# Designing a nanobody against a Streptomyces EVE domain protein

How does a binder grip a surface that offers few large side chains to hold? Our target is an EVE domain-containing protein from Streptomyces, and the site is largely helical and rich in alanine. Among the alanines lie leucines, an aspartate and a histidine, with an arginine-rich loop at the edge. A binder has to cover shallow nonpolar ground while accommodating these polar groups.

Target sequence: MTIVQNWIYCLRPAQTLMDGELATKEWVSALSETLPDRELCLAARRYMEPGDRVWFYFATPVREIAALAEVRSAPYELPGGSGPRWKVAVALDPHATSALCDQPVPLVALANQHPQGVFRATAADLALLEAHAGLRRERAA

Starting nanobody (VHH): QVQLQESGGGLVQAGGSLRLSCAASGSTIGNNYAGWYRQAPGKQREFVAISKGDYSFYAGSVKGRFTISRDNAKNTVYLQMNSLEPEDTAVYYCNVVISEVQYWGQGTQVTVSA

Here is the predicted structure of the unmutated complex.
Amino acid sequence: MTIVQNWIYCLRPAQTLMDGELATKEWVSALSETLPDRELCLAARRYMEPGDRVWFYFATPVREIAALAEVRSAPYELPGGSGPRWKVAVALDPHATSALCDQPVPLVALANQHPQGVFRATAADLALLEAHAGLRRERAA
Amino acid sequence: QVQLQESGGGLVQAGGSLRLSCAASGSTIGNNYAGWYRQAPGKQREFVAISKGDYSFYAGSVKGRFTISRDNAKNTVYLQMNSLEPEDTAVYYCNVVISEVQYWGQGTQVTVSA
Repeated sequence: MTIVQNWIYCLRPAQTLMDGELATKEWVSALSETLPDRELCLAARRYMEPGDRVWFYFATPVREIAALAEVRSAPYELPGGSGPRWKVAVALDPHATSALCDQPVPLVALANQHPQGVFRATAADLALLEAHAGLRRERAA
Repeated sequence: QVQLQESGGGLVQAGGSLRLSCAASGSTIGNNYAGWYRQAPGKQREFVAISKGDYSFYAGSVKGRFTISRDNAKNTVYLQMNSLEPEDTAVYYCNVVISEVQYWGQGTQVTVSA
């Protein structure tokens, strides 16, 4: 059993995913409702593992976390244009993404006020994220 | 060693009010994450309210009726519960995160009679 890691993945407005998709907040919301099983291809960190969570931060002008995905593959490498790149497949969590779209986590609530790239959520930020996403914990003392 | 002590629960009539307290010892809550969760018999624990610094967020079922606040001089987090309904009956738990570690209280019972 590995510990599930929680990654905050920052998306700029014009940034495309590794498969060429432009992942705006609006596109991600629509996808979670219509094709939740579709896998998205993200740039990976080497220690990402299947079952990890990816919380999408949509950068300025949105400045919110408004979607959640689950990592579905180990990091893999495909030959590409300027050289090899690490990738992971993820799939949106439709229930959590719907909750986050309704009540996103704003930048002002996060520990990191200048989110960039991909980094791990702090324990306090994760508690906020889980609350907004409607994720429940029955195992507290 | 951090410990949380909840108090303020009890029996109240519908429409009434209660204030729950969660006093911390062993470390300072400060601007750290603090939250209230509740669990009714036979149900999963659910989120009620959270506060972190100046940010607060409430479950839809309690928004407008419940208010989370803190008094850092007393190292205590509060949940003011107004306009209580029988559906609010549950054990209420305090949760704080300090230095990347979660802490939970043992819970306080709130019972709202019709």

Numbering runs sequentially along each chain and follows no antibody scheme. Every structure and outcome here is computed, and none is measured in an assay. Each round mutates the parent sequence, meaning the best design so far, and is judged against it. Mutations are always in the binder.

## 1. Y33R+Y55N

Binder Y33, in CDR1, lies against target A124, A127 and L128. Binder Y55, in CDR2, touches target P106, A109 and L128 and hydrogen-bonds to H132. With Y33R+Y55N, predicted binding worsens sharply.

The variant has no reliable placement on the target, so there are no new contacts to read. Replacing both rings with polar groups probably leaves nonpolar surface poorly covered, but we cannot divide the blame between the mutations.

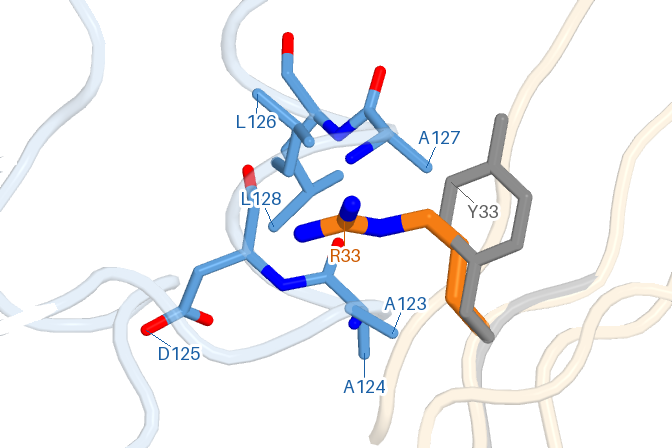
Y33R laid onto the parent's pose near target A124, A127 and L128, with the old side chain gray, the new one orange and target residues blue. These views use one predicted model apiece and draw its polar contacts as dashes; the text follows the consensus of the predictions, so the two can differ.

## 2. K52I

Binder K52, in CDR2, forms a salt bridge with target D125 and a hydrogen bond to the backbone of target A109. K52I is predicted to be strongly unfavorable for binding.

No trustworthy complex emerges. Isoleucine has neither a charge nor a side-chain hydrogen-bond donor, so it can replace neither interaction. The likely lesson is that even a mostly nonpolar site can depend on a polar anchor.

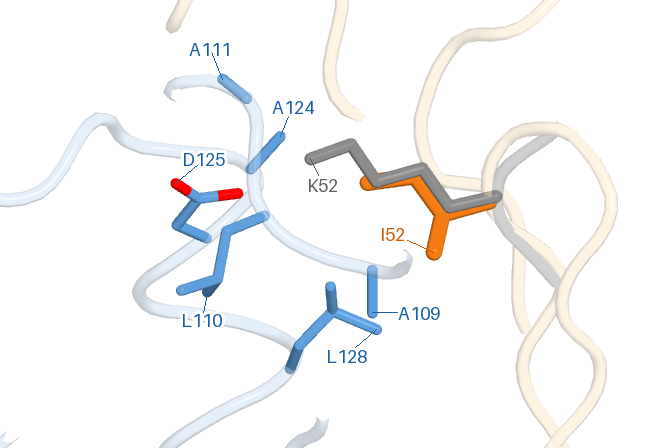
K52I laid onto the parent's pose, with target A109, A111 and D125.

## 3. Y33T

This round changes only binder Y33, the ring that covers target A124, A127 and L128. Where Y33T is made, the binder's expected affinity falls steeply.

The binding geometry becomes uncertain. Threonine is short and branches close to the backbone, so it plausibly cannot reach across the patch. Alanines project very little from a helix, which leaves the binder to supply most of the reach.

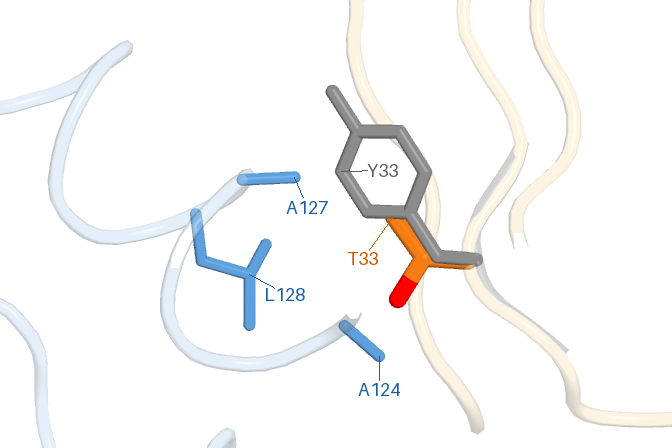
Y33T laid onto the parent's pose beside target A124, A127 and L128.

## 4. Y55F

Binder Y55 rests against target P106, A109 and L128 while hydrogen-bonding to H132, and phenylalanine is the same side chain without the hydroxyl. The Y55F variant is predicted to bind far worse and is dropped.

It settles into no dependable pose. Because only the hydroxyl differs, we can infer that this group matters, probably through the bond to target H132. A substitution that looks conservative can still remove a key interaction.

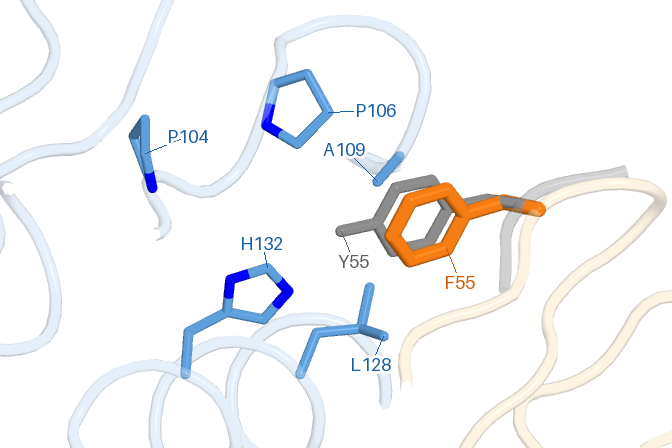
Y55F laid onto the parent's pose among target P106, A109, L128 and H132.

## 5. K52R+V101I

Binder K52 links target D125 and the backbone of A109, whereas binder V101, in CDR3, has no persistent contact with the target. K52R+V101I leaves the modelled hold on the target tighter than that of the parent sequence.

R52 keeps both polar interactions and adds contact with target A111, while I101 still makes no lasting contact. Arginine's broad, flat guanidinium group may span the two partners more easily than lysine's amine. That makes K52R the more plausible cause, although neither mutation is tested alone. Both enter the parent sequence.

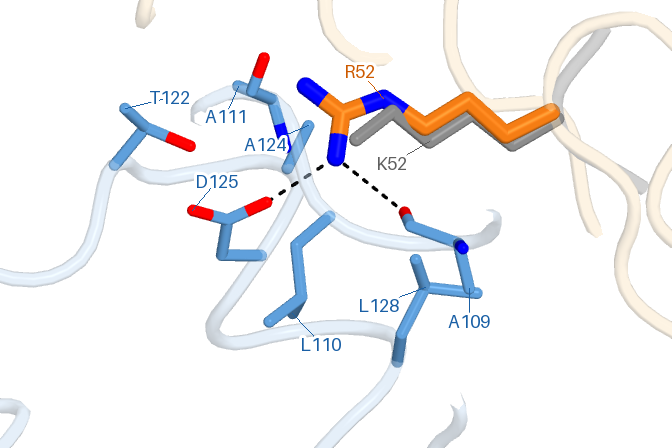
K52R with target A109, A111, D125 and L128.

## 6. Y33Q+I50W

Binder Y33 covers target A124, A127 and L128, and binder I50, in CDR2, also touches L128. Binding with Y33Q+I50W is computed to worsen greatly.

The resulting pose is too uncertain to interpret. Glutamine brings a polar amide to a nonpolar patch, and tryptophan may be too bulky for the space beside target L128. Either could be responsible, or both.

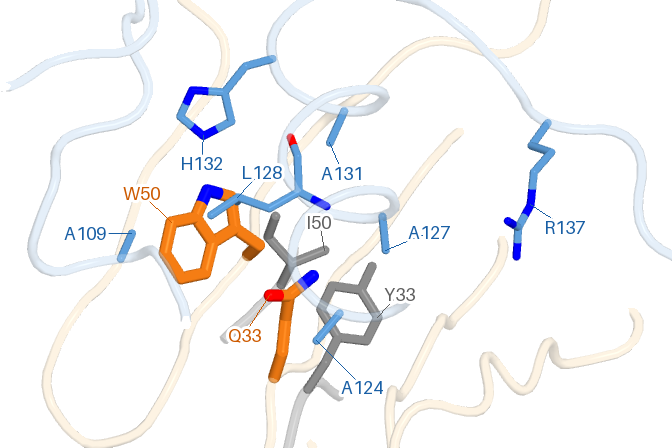
Y33Q+I50W near target A124, A127, L128 and A131.

## 7. V97I

Binder V97, in CDR3, sits against target A123 and A124, and isoleucine extends it by one carbon. V97I is favorable for predicted binding.

I97 touches target A123 but not A124 in this structure, and elsewhere binder F57 gains contact with target A131. The larger side chain may seat the binder a little differently along the helix, but the contacts do not clearly explain the gain. V97I is carried forward, joining K52R and V101I.

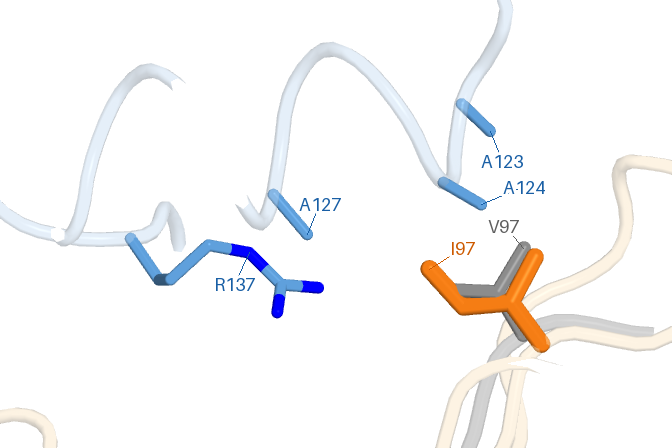
V97I beside target A123, A124 and A127.

## 8. Y33L

Binder Y33 still spans target A124, A127 and L128, and leucine puts a branched hydrocarbon in place of its ring. Where Y33L is made, modelled affinity climbs.

L33 touches the same residues. In addition, binder I50 now reaches target A127, and framework W104 meets target R139. Leucine seems long enough to cover the patch, where threonine apparently is not, yet compact enough to let its neighbors approach. An aromatic ring is evidently not required here, and Y33L joins the parent sequence.

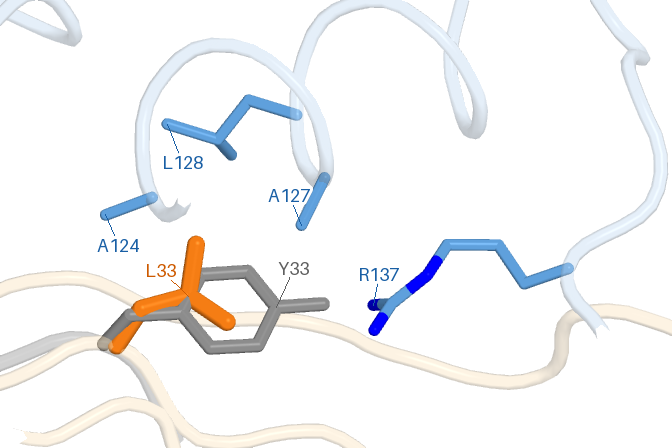
Y33L with target A124, A127 and L128.

## 9. L33E

Binder L33 now provides the contact with target A124, A127 and L128, and glutamate introduces a negative charge at that position. The L33E variant is expected to bind the target worse, so it is set aside.

E33 retains only target A124, and binder R52 loses a contact it makes with target L128 in the parent. Burying a carboxylate against hydrocarbon costs hydration with little in return, and nearby target D125 may repel it. Glutamate's methylene groups could explain why some contact survives.

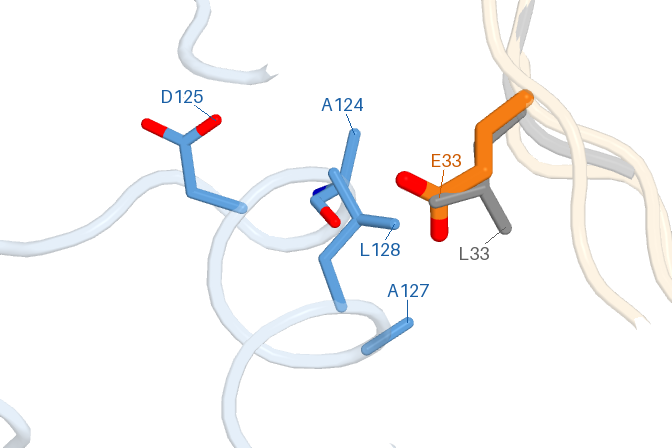
L33E near target A124, D125, A127 and L128.

## 10. I50L

Binder I50 touches target A127 and L128, and leucine is its isomer, with the branch one carbon farther out. I50L leaves the predicted hold on the target about as it was.

L50 meets the same residues. Elsewhere, binder R45 and W104 lose contact with target R139, and binder I97 loses a contact with A124 that is present in the current parent. Position 50 appears to accept either branching pattern, and the lost contacts may contribute little. The parent sequence keeps I50.

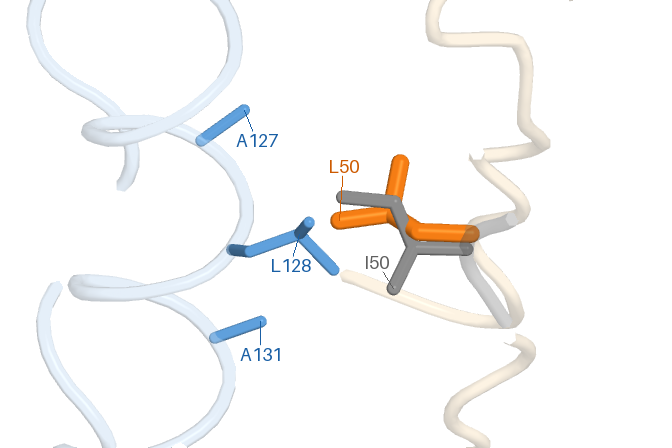
I50L against target A127, L128 and A131.

## 11. Y55R

Binder Y55 combines contact with target P106, A109 and L128 with a hydrogen bond to H132. With Y55R, computed binding worsens by a wide margin.

No credible bound arrangement is found. Arginine can donate hydrogen bonds, but it is flexible and charged, and probably a poor substitute for a ring among nonpolar neighbors. Together with round 4, this suggests that the position needs both ring and hydroxyl.

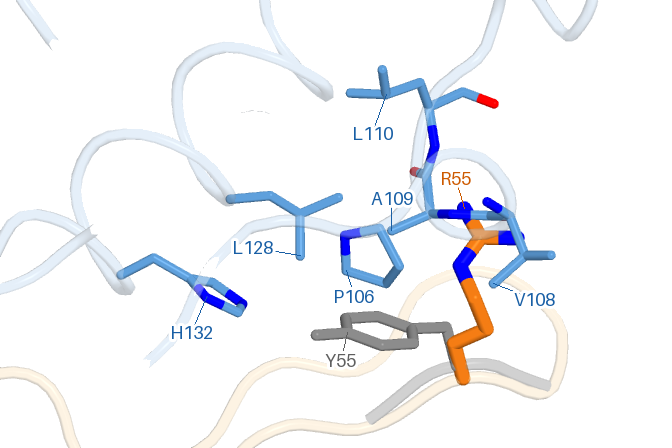
Y55R laid onto the parent's pose, with target P106, A109, L128 and H132.

## 12. E100K

Binder E100, in CDR3, touches target T122 and A123 and hydrogen-bonds to the backbone of A123. E100K is highly unfavorable for binding in the prediction.

The variant's position on the target is left unresolved. Target A123 lies at the start of a helix, where exposed backbone NH groups suit a negatively charged acceptor. Glutamate probably fills that role, which a positively charged donor such as lysine cannot do.

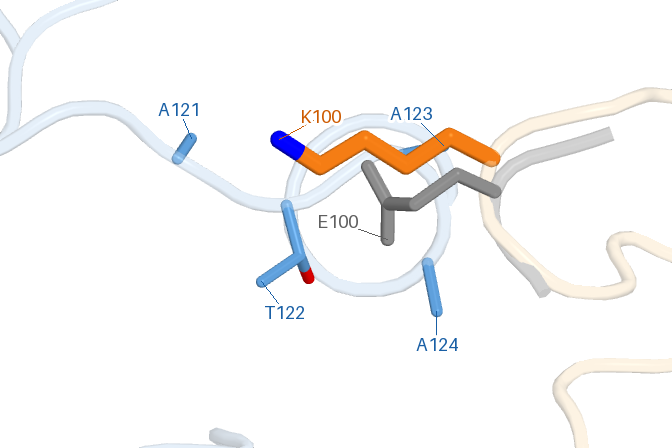
E100K laid onto the parent's pose beside target T122, A123 and A124.

## 13. F57Q

Binder F57, in CDR2, lies against target Q103, A131 and H132. Where F57Q is made, predicted affinity drops heavily.

The complex cannot be placed with any assurance. Although two of these neighbors are polar, a phenyl ring offers them a broad, rigid face that glutamine likely cannot reproduce. The ring may also help hold target H132 in position for binder Y55.

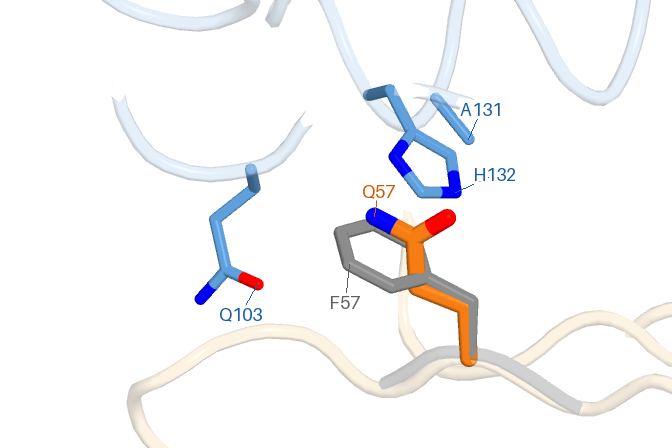
F57Q laid onto the parent's pose near target Q103, A131 and H132.

## 14. L33D+Y55F

Binder L33 covers target A124, A127 and L128, while binder Y55 contacts P106, A109 and L128 and bonds to H132. The L33D+Y55F variant is modelled as binding much worse and is discarded.

No well-defined pose remains. Y55F alone is very damaging in an earlier parent, so it could account for the whole result. Aspartate probably suits position 33 no better than glutamate, but this pair cannot establish that.

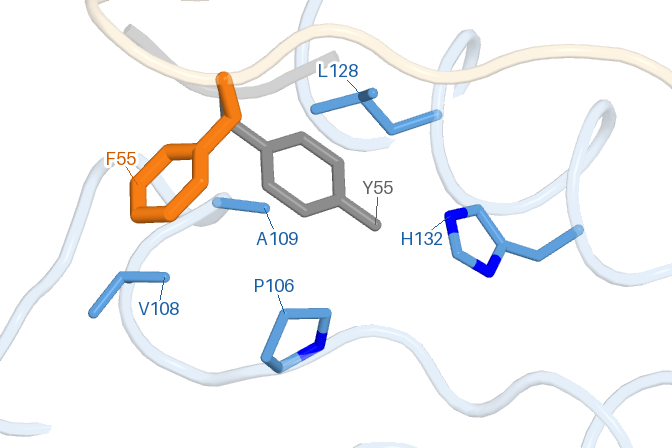
Y55F laid onto the parent's pose, with target P106, V108, A109, L128 and H132.

## 15. L33F+Y55I

Binder L33 and Y55 both touch target L128, with L33 extending to A124 and A127, and Y55 to P106, A109 and H132. L33F+Y55I leaves the expected hold on the target far looser than the parent's.

The predicted docking is again unreliable. Isoleucine lacks both the ring and the hydroxyl at position 55, which seems sufficient explanation. We cannot judge L33F from this pair, especially since the starting design accommodates a ring at position 33.

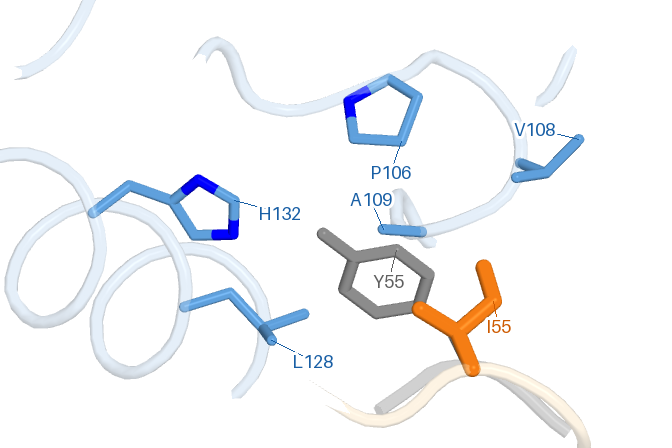
Y55I laid onto the parent's pose among target P106, A109, L128 and H132.

## What this target asks of a binder

The best design is the one from round 8, carrying Y33L+K52R+V97I+V101I. Its interface is predicted with confidence, and its computed binding is far better than that of the starting design.

Final sequence: QVQLQESGGGLVQAGGSLRLSCAASGSTIGNNLAGWYRQAPGKQREFVAISRGDYSFYAGSVKGRFTISRDNAKNTVYLQMNSLEPEDTAVYYCNVIISEIQYWGQGTQVTVSA

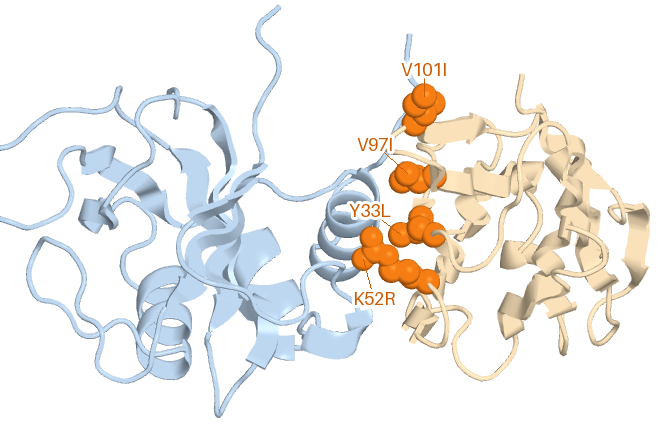
The whole final complex, with the target pale blue, the binder pale orange and side chains that differ from the start as orange spheres.

The predictions favor medium-sized aliphatic side chains over the target's alanine-rich helix: leucine at binder position 33, isoleucine or leucine at 50, and isoleucine at 97. Around them, they favor a positive hydrogen-bond donor at 52 for target D125 and A109, with arginine in the best design. They also favor tyrosine at 55 for target H132 and its nonpolar neighbors, phenylalanine at 57, and glutamate at 100 for the backbone of target A123.

At the edge of the final interface, binder Y37, N95 and Q102 hydrogen-bond to target R137, and binder R45 sits close to the like charge of target R139. These binder positions are never mutated, so their importance is unknown.

The predictions argue against a short polar or acidic residue at 33, removing the charge at 52, losing the hydroxyl at 55 or the ring at 57, and reversing the charge at 100. The favored design refines its nonpolar fit while keeping its polar anchors.